Researcher: A helical tyrosine stands out in this site, close to an acidic loop. The target is preprotein translocase subunit TatB from a Nitrososphaerota archaeon, possibly a single domain of it. The binder is an antibody Fv, numbered sequentially along each chain.

Target sequence: MSKEIEISNEEITELETNSSSIDMEGEVCPYPQIIAREELKKIEPGGIVIIKTDHVMATKAVPQSVIEEISKYGIWKSGAGQYKIVLWKKSK

Starting design: VH: EVQLVQSGAEVKKPGASVKVSCKASGYNFTYSSMHWVRQAPGQGLEWIGYIFPLIGETTYRRKFQGRVTMTADTSTSTVYMELSSLRSEDTAVYYCARLRSRGGPGHYWGQGTLVTVSS VL: DVQVTQSPSSLSASVGDRVTITCRSSQSALDSDGYNLLSWYLHKPGKAPQLLIYEASNRASGVPDRFSGSGSGTDFTLTISSLQPEDFATYYCQQVDDSLFTFGQGTKVEIK

Computed backbone of the complex, before any changes:
């Protein structure tokens, strides 16, 4: 079963109200993956990490690199080649 | 407010090394690549390479591989660029810069550091 | 390595003139999403370079409307619709390919 969900504009606005996003625009692989892993270590179980990127490949590579640490993930797309990767840390 | 503040001018002899510093403030230094660009007198801008401070990983233009070393100190938010085996053609103003692949907001430049290589 | 060539190397123009500078790359600047990784900079002696245009055609914040960029793939143009005295500078295009940043050789614009 895929853990991926699609994030709407309304949803991303609400998620960012409760969590800050980490700006990785302009950074290439593997740096977004490394940052996602580091940020997931810092948060409580059940928490959320949001990664901003402008590289479409990161929307696949980042979730896969941390798949064992997350319960699900979502991708938001701006339509202008910007993406936000939402990662939900496993509760336990 | 983002600032990139570089060390002062240097005068060096051929064969020596120079180490230029760039202290960053006002943004997430550890998670952002830092680039170095130079301009020799009468010449255009020349990209040297970048460092990703979190892990110290570097990418250099092939012409500089073997002569350039970039390091980062995340505790002081400072990047260093060392250029060895200096020649007269290395005389240039050296800039540190936060650059992004797609451009846009978040581009910042240091004030530049003049390095003069002369006998 | 990507080769990025500007034309002309220099030009002289009067205030009010329309100025056009071209940039040609040996490799397409399009990324996997179809965005051109091509920027234009203005550089004056004693100052840091200033970003004018990014993604081929987007004006950076605070850049006057007289500056515009166009083109895609390997061929790009910077246009200054009505040259002003403060536009005396050297202009550079800059491409990113595989995380490597390449500047064109520059175009010096002189006001007469």
């Amino acid at each position: 079963m895929s853990k991926e969900i699609e994030i709407s504009n309304e949803e991303i606005t609400e998620l960012e109200t409760n969590s800050s996003s980490i700006d990785m625009e302009g950074e290439v692989c593997p740096y977004p993956q490394i940052i996602a892993r580091e940020e997931l270590k810092k948060i409580e179980p059940g928490g959320i990490v949001i990664i901003k990127t402008d590289h479409v490949m990161a929307t696949k590579a980042v979730p896969q690199s941390v798949i064992e640490e997350i319960s699900k993930y979502g991708i938001w797309k701006s339509g202008a080649g910007q993406y936000k990767i939402v990662l939900w840390k496993k509760s336990k | 407010e983002v600032q990139l503040v570089q060390s002062g001018a240097e005068v060096k002899k051929p064969g020596a090394s120079v180490k230029v510093s760039c202290k960053a403030s006002g943004y997430n230094f550890t998670y952002s690549s830092m680039h170095w660009v130079r301009q020799a007198p009468g010449q255009g801008l020349e990209w040297i390479g970048y460092i990703f401070p979190l892990i110290g990983e570097t990418t250099y233009r092939r012409k500089f591989q073997g002569r350039v070393t970039m390091t980062a100190d995340t505790s002081t938010s400072t990047v260093y660029m060392e250029l060895s085996s200096l020649r007269s053609e290395d005389t240039a103003v050296y800039y540190c810069a936060r650059l992004r692949s797609r451009g846009g907001p978040g581009h910042y430049w240091g004030q530049g550091t003049l390095v003069t290589v002369s006998s | 390595d990507v080769q990025v060539t500007q034309s002309p190397s220099s030009l002289s123009a009067s205030v009010g003139d329309r100025v056009t500078i071209t940039c040609r790359s040996s490799q397409s600047a399009l990324d996997s999403d179809g965005y051109n990784l091509l920027s234009w900079y203005l550089h004056k002696p004693g100052k840091a370079p200033q970003l004018l245009i990014y993604e081929a055609s987007n004006r950076a914040s605070g850049v006057p409307d007289r500056f515009s960029g166009s083109g895609s793939g390997t061929d790009f143009t910077l246009t200054i619709s009505s040259l002003q005295p403060e536009d005396f500078a050297t202009y550079y295009c800059q491409q990113v390919d595989d995380s490597l940043f390449t500047f064109g050789q520059g175009t010096k614009v002189e006001i007469k």

Modeller: Every structure and binding effect here is a computed estimate that experiments would have to confirm. At the start, CDR-H1 and CDR-H2 meet the helix bearing that tyrosine, target Y31. CDR-H3 lies along the loop around target E25 and G26, while CDR-L1 reaches target V56, G81 and Y83. Each step is compared with the reference, the best design up to that point.

Researcher: Heavy-chain Y31 in CDR-H1 rests against target I22, I35 and E39 and hydrogen-bonds to E39 and K42. What does Y31M do?

Modeller: It ranks far lower and is dropped. No reliable pose emerges, so the new contacts and the cause remain unclear.

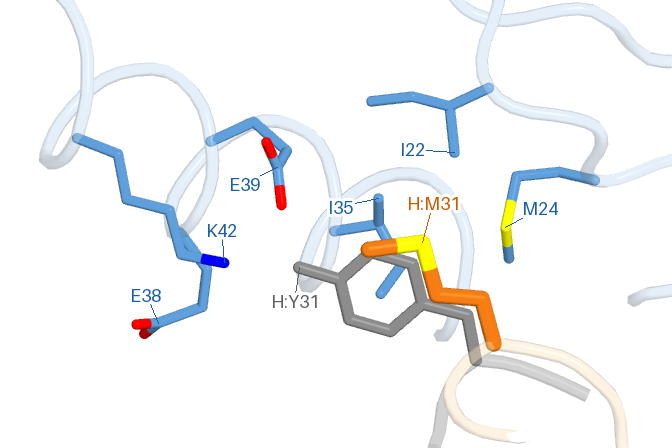
Heavy-chain Y31M near target I22, I35, E39 and K42, with the old side chain gray, the new one orange and target residues blue. Only one of the repeated predictions is pictured each time, with dashes for its possible hydrogen bonds; the discussion ignores those that don't recur across predictions.

Researcher: Heavy-chain L54 in CDR-H2 only grazes target I34, I35 and E38. How does L54Y fare?

Modeller: The substitution is predicted to be beneficial and enters the reference. Tyrosine packs against those residues and hydrogen-bonds to E38, although heavy-chain R100 loses its bond to the target E25 backbone. The ring probably covers the helix's nonpolar surface while the hydroxyl reaches its acidic edge.

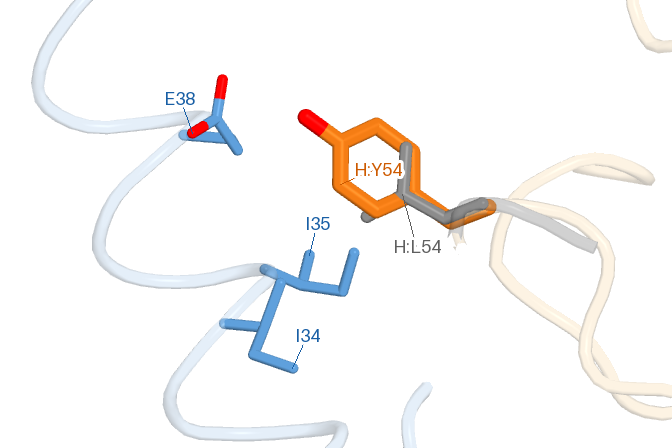
Heavy-chain L54Y beside target I34, I35 and E38.

Researcher: In the same loop, heavy-chain F52 lies against target M24, E27, Y31 and I35. What about F52N?

Modeller: Computed binding goes down sharply, so F52 stays. There is no dependable pose, but a small polar amide is presumably a poor replacement for a ring on this largely hydrophobic patch.

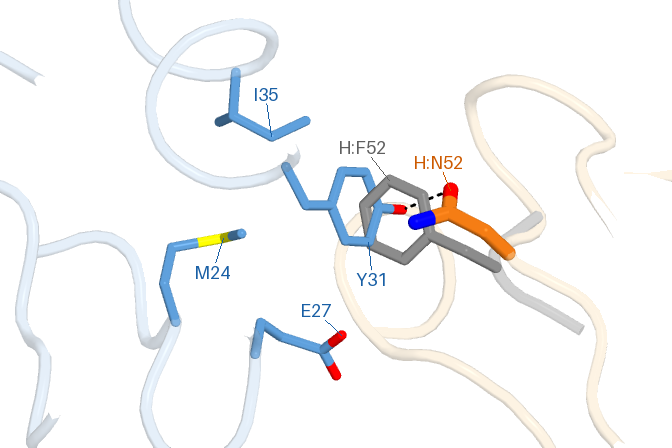
Heavy-chain F52N with target M24, E27, Y31 and I35.

Researcher: Light-chain S99 in CDR-L3 just brushes target V28. What happens with S99Y?

Modeller: It is expected to enhance affinity and is carried forward. Tyrosine packs against V28, plausibly burying nonpolar surface that serine hardly reaches. Elsewhere, heavy-chain I55 loses contact with target I34.

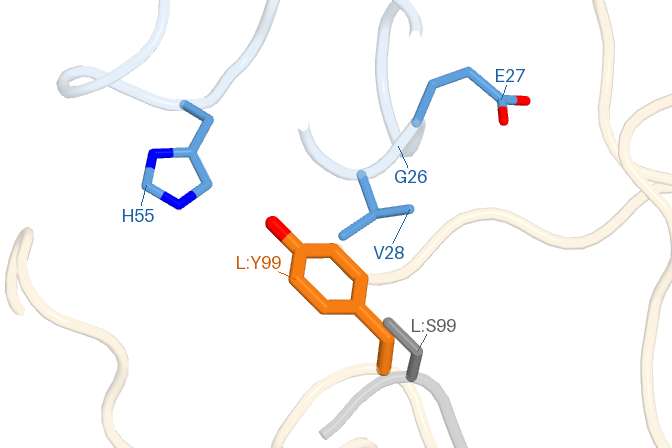
Light-chain S99Y near target E27, V28 and H55.

Researcher: Heavy-chain S101 in CDR-H3 has only marginal contact with target G26. How does S101H compare?

Modeller: It is predicted to be neutral, leaving the reference unchanged. Histidine meets target V28 and some packing appears elsewhere, but light-chain Y35 loses its hold on target G81. The gains and losses may cancel.

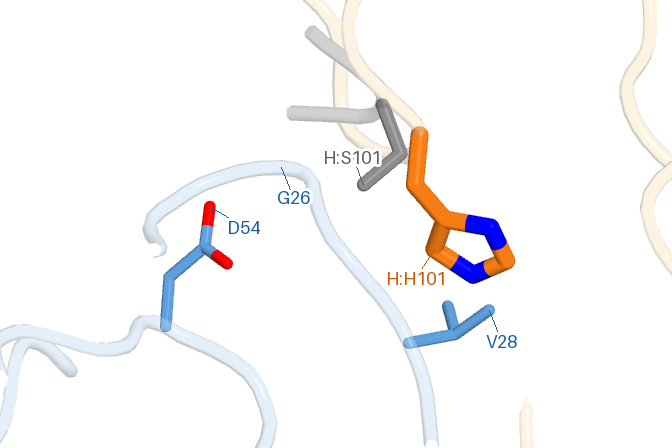
Heavy-chain S101H with target G26, V28 and D54.

Researcher: Heavy-chain I55 in CDR-H2 now leans on target Y31. What follows from I55P?

Modeller: The design ranks far lower and is set aside. Proline touches target Y31 and I34, but neighbouring heavy-chain Y54 comes away from target I35. The contacts alone hardly explain so large a fall; proline's constrained backbone may distort the loop.

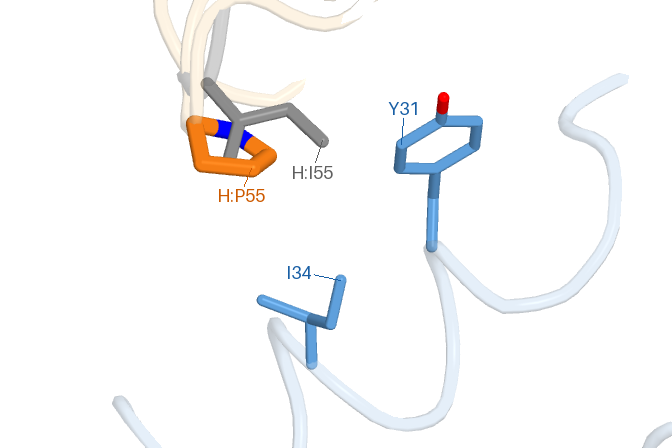
Heavy-chain I55P beside target Y31 and I34.

Researcher: Heavy-chain R102 in CDR-H3 packs against target D54 and hydrogen-bonds to the backbone of D54, A80 and G81. And R102V?

Modeller: That is predicted to be strongly deleterious, so arginine remains. Valine still touches D54 but loses the hydrogen bonds, and light-chain D33 and Y35 lose their bonds to the target backbone too. Arginine's reach and hydrogen-bond donors probably secure this side of the interface.

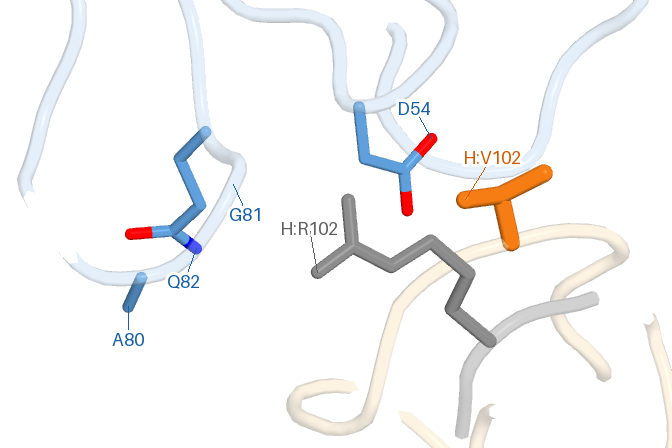
Heavy-chain R102V with target D54, A80 and G81.

Researcher: Nearby, heavy-chain R100 forms salt bridges with target D23 and E25. What does R100Y give?

Modeller: Computed binding goes down steeply, and the reference stands. Tyrosine rests on target G26 without the salt bridges, and heavy-chain R102 loses its bond to target A80. A neutral ring seems ill suited to this acidic loop.

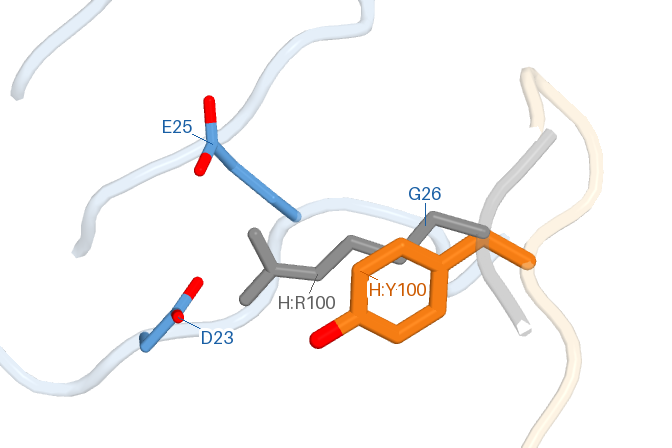
Heavy-chain R100Y near target D23, E25 and G26.

Researcher: This step combines heavy-chain F52Y, R100N and R102Y. Beforehand, F52 contacts target M24, E27, Y31 and I35, R100 pairs with target D23 and E25, and R102 holds target D54, A80 and G81. What is the result?

Modeller: The combination is expected to reduce affinity greatly and is not kept. The pose shifts: heavy-chain Y52 retains only target Y31, heavy-chain N100 meets target G26 and bonds to D54, and heavy-chain Y102 lies over target G26, E27, V28 and H55. Lost charge pairing and hydrophobic packing may both contribute, but no single substitution can be blamed.

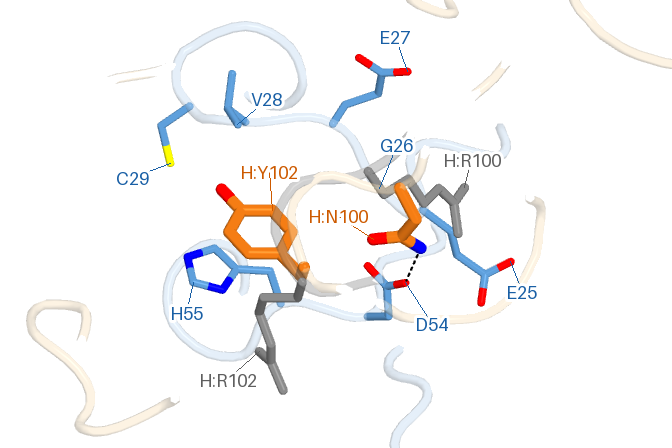
Heavy-chain R102Y and R100N near target G26, E27, V28, D54 and H55, with the old binder laid onto the new pose.

Researcher: Light-chain D33 in CDR-L1 touches target V56 and hydrogen-bonds to its backbone. What about D33E?

Modeller: It ranks about level, so aspartate stays. Glutamate makes the same contacts, suggesting that there is room for a longer acid but little to gain from it.

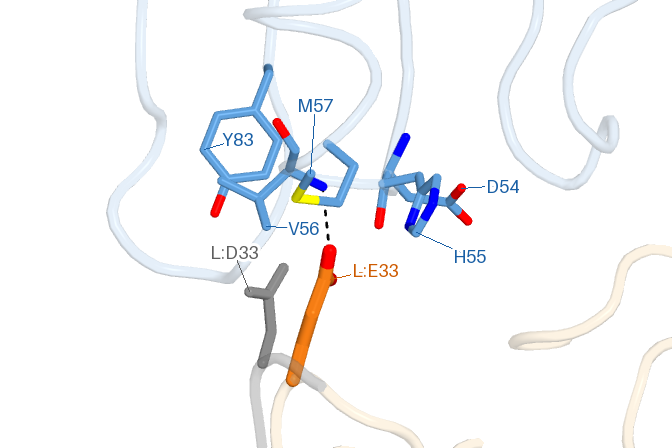
Light-chain D33E beside target H55, V56 and Y83.

Researcher: Now take heavy-chain E57D, S101H and P105R together. E57 in CDR-H2 packs against and hydrogen-bonds to target Y31. In CDR-H3, S101 skims target G26 and P105 has no stable contact. How do they fare?

Modeller: Computed binding goes up, and all three join the reference. Heavy-chain D57 keeps the contacts with target Y31, which heavy-chain Y50 now also engages. Heavy-chain H101 nestles among target G26, V28, D54 and H55, bonding to D54 and, backbone to backbone, to G26. Heavy-chain R105 only grazes target E25, and heavy-chain R100 loses its bridge to target D23.

The histidine looks influential, yet S101H alone is predicted to be neutral. Its partners may help seat it or contribute on their own, so the credit belongs to the set.

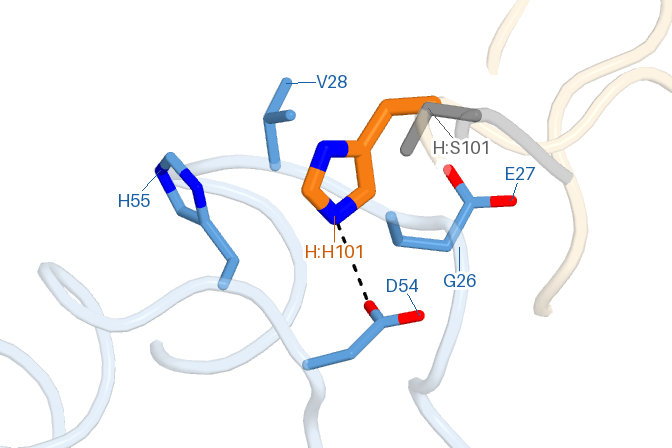
Heavy-chain S101H among target G26, V28, D54 and H55.

Researcher: Heavy-chain Y31 now packs against target I22 and I35, still bonding to E39 and K42. What does Y31I do?

Modeller: Computed binding is essentially unchanged, and tyrosine is retained. Isoleucine packs against target M24 and I35 without those hydrogen bonds, so they appear dispensable here. Its branched shape may fit better than methionine, though the two substitutions are made in different references.

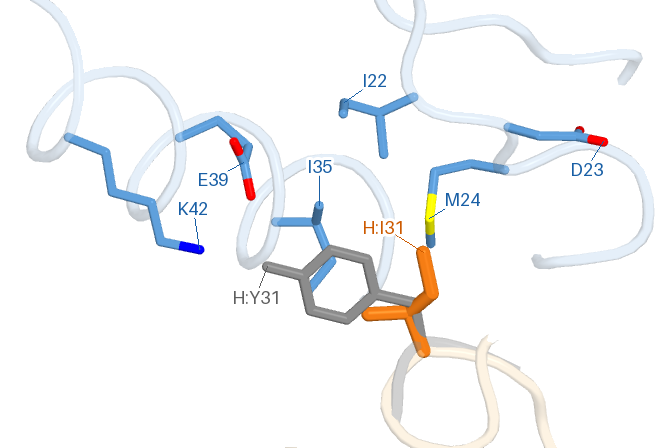
Heavy-chain Y31I with target I22, M24, I35, E39 and K42.

Researcher: Consider heavy-chain S33L and Y54P with light-chain L37G. S33 in CDR-H1 hydrogen-bonds to target E27 through its backbone and side chain, Y54 covers target I34, I35 and E38, and L37 has no lasting target contact. What happens?

Modeller: The set is predicted to be highly deleterious and is discarded. Heavy-chain L33 touches target E27 and Y31 without the hydrogen bonds, heavy-chain P54 keeps only target I35, and light-chain G37 still makes no steady contact. Losing the bonds to target E27 and E38 is a plausible cause, but the effects cannot be separated.

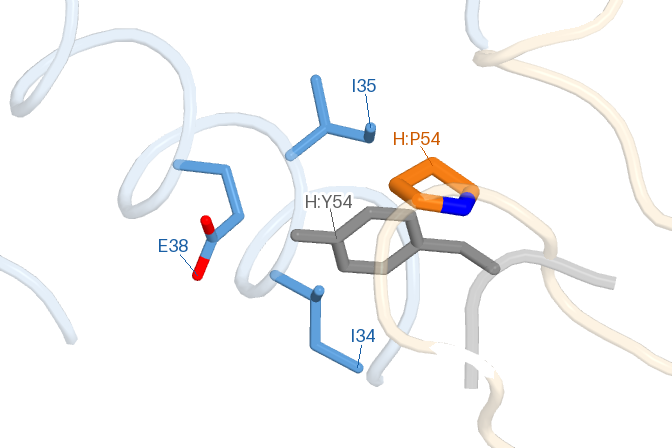
Heavy-chain Y54P beside target I34, I35 and E38.

Researcher: Heavy-chain S32 in CDR-H1 scarcely reaches target E27. How about S32G?

Modeller: It ranks lower, so serine stays. Glycine's own contact is just as faint, but heavy-chain S33 and F52 lose their contacts with E27. New salt bridges from heavy-chain R98 to target E27 and heavy-chain R100 to target D23 apparently do not compensate. Glycine may loosen the loop that positions S33.

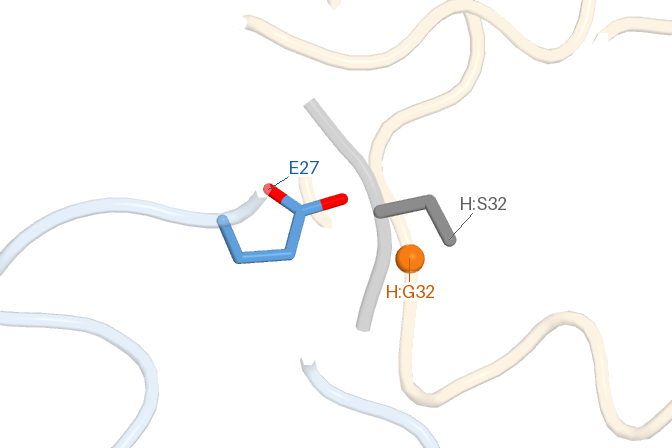
Heavy-chain S32G near target E27.

Researcher: Heavy-chain Y54 lies across target I34, I35 and E38, with its hydrogen bond to E38. What comes of Y54V?

Modeller: It is expected to reduce affinity substantially and is rejected. Valine merely brushes I35, and heavy-chain H101 loses contacts with target G26, D54 and H55. Valine is probably too short to span this part of the helix.

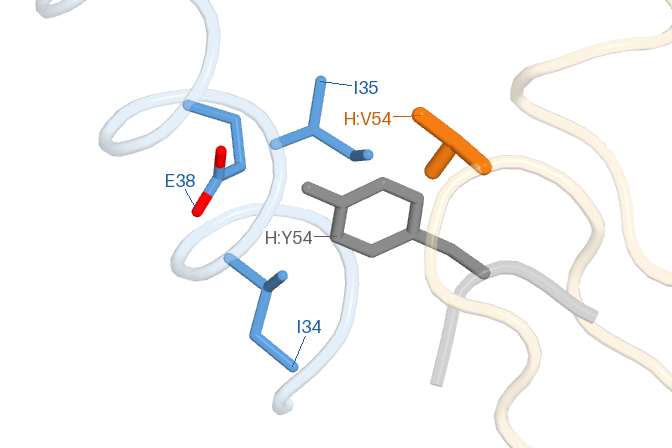
Heavy-chain Y54V with target I34, I35 and E38.

Researcher: And heavy-chain Y54I, starting from those same contacts?

Modeller: That also ranks far lower, leaving tyrosine in place. Isoleucine packs against target I35 but misses I34 and E38, and heavy-chain F52 and H101 shed contacts. Taken with leucine and valine, this suggests that hydrophobicity alone is insufficient, though it does not separate the value of the ring from that of its hydroxyl.

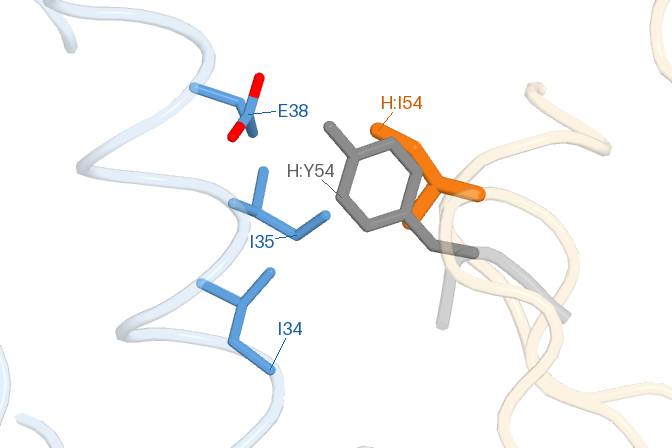
Heavy-chain Y54I with target I34, I35 and E38.

Researcher: Take heavy-chain R100K with light-chain D33I and Y99R. R100 now bonds to the target E25 backbone, touches G26 and forms a salt bridge with E27. D33 touches target V56 and bonds to Y83, while Y99 now only skims target V28. What is predicted?

Modeller: Computed binding goes down, and the reference holds. Heavy-chain K100 keeps target E25 and G26 but lacks the salt bridge. Light-chain I33 packs against target V56 and M57 without the Y83 bond. Light-chain R99 meets target V28 and bonds to Y31 and the C29 backbone. The lost polar contacts may outweigh these gains, but no substitution is isolated.

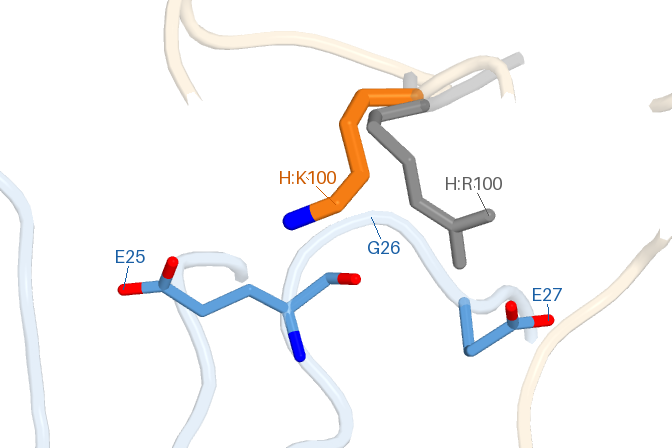
Heavy-chain R100K near target E25, G26 and E27.

Researcher: Which design is best overall?

Modeller: It carries heavy-chain L54Y, E57D, S101H and P105R with light-chain S99Y. It ranks far higher than the start, with a confidently predicted interface.

Final design: VH: EVQLVQSGAEVKKPGASVKVSCKASGYNFTYSSMHWVRQAPGQGLEWIGYIFPYIGDTTYRRKFQGRVTMTADTSTSTVYMELSSLRSEDTAVYYCARLRHRGGRGHYWGQGTLVTVSS VL: DVQVTQSPSSLSASVGDRVTITCRSSQSALDSDGYNLLSWYLHKPGKAPQLLIYEASNRASGVPDRFSGSGSGTDFTLTISSLQPEDFATYYCQQVDDYLFTFGQGTKVEIK

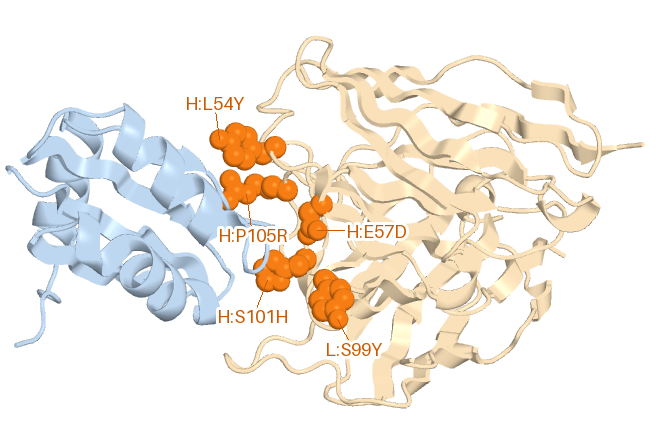
The whole final complex, with the target pale blue, the binder pale orange and side chains that differ from the start as orange spheres.

Researcher: What does this target want from a binder?

Modeller: Against the target helix, the predictions favor aromatic rings: heavy-chain F52 on the patch around target Y31 and I35, and heavy-chain Y54 reaching target I34, I35 and E38. Heavy-chain position 31 accepts tyrosine or isoleucine.

At the acidic loop, they favor a small hydrogen-bonding residue, heavy-chain S33, beside target E27, and the positive charge of heavy-chain R100. Heavy-chain R102 supplies long-reaching donors for the backbone at target A80 and G81. Heavy-chain D57, H101 and R105 are favored as a group. Light-chain position 99 prefers tyrosine to serine near target V28, and light-chain position 33 takes either acid.

The predictions argue against shrinking those CDR-H2 rings, replacing heavy-chain R100 or R102 with uncharged residues, and placing methionine at heavy-chain position 31. They also disfavor proline at heavy-chain 55 and glycine at heavy-chain 32, where the loop's shape probably matters more than the residue's own contacts.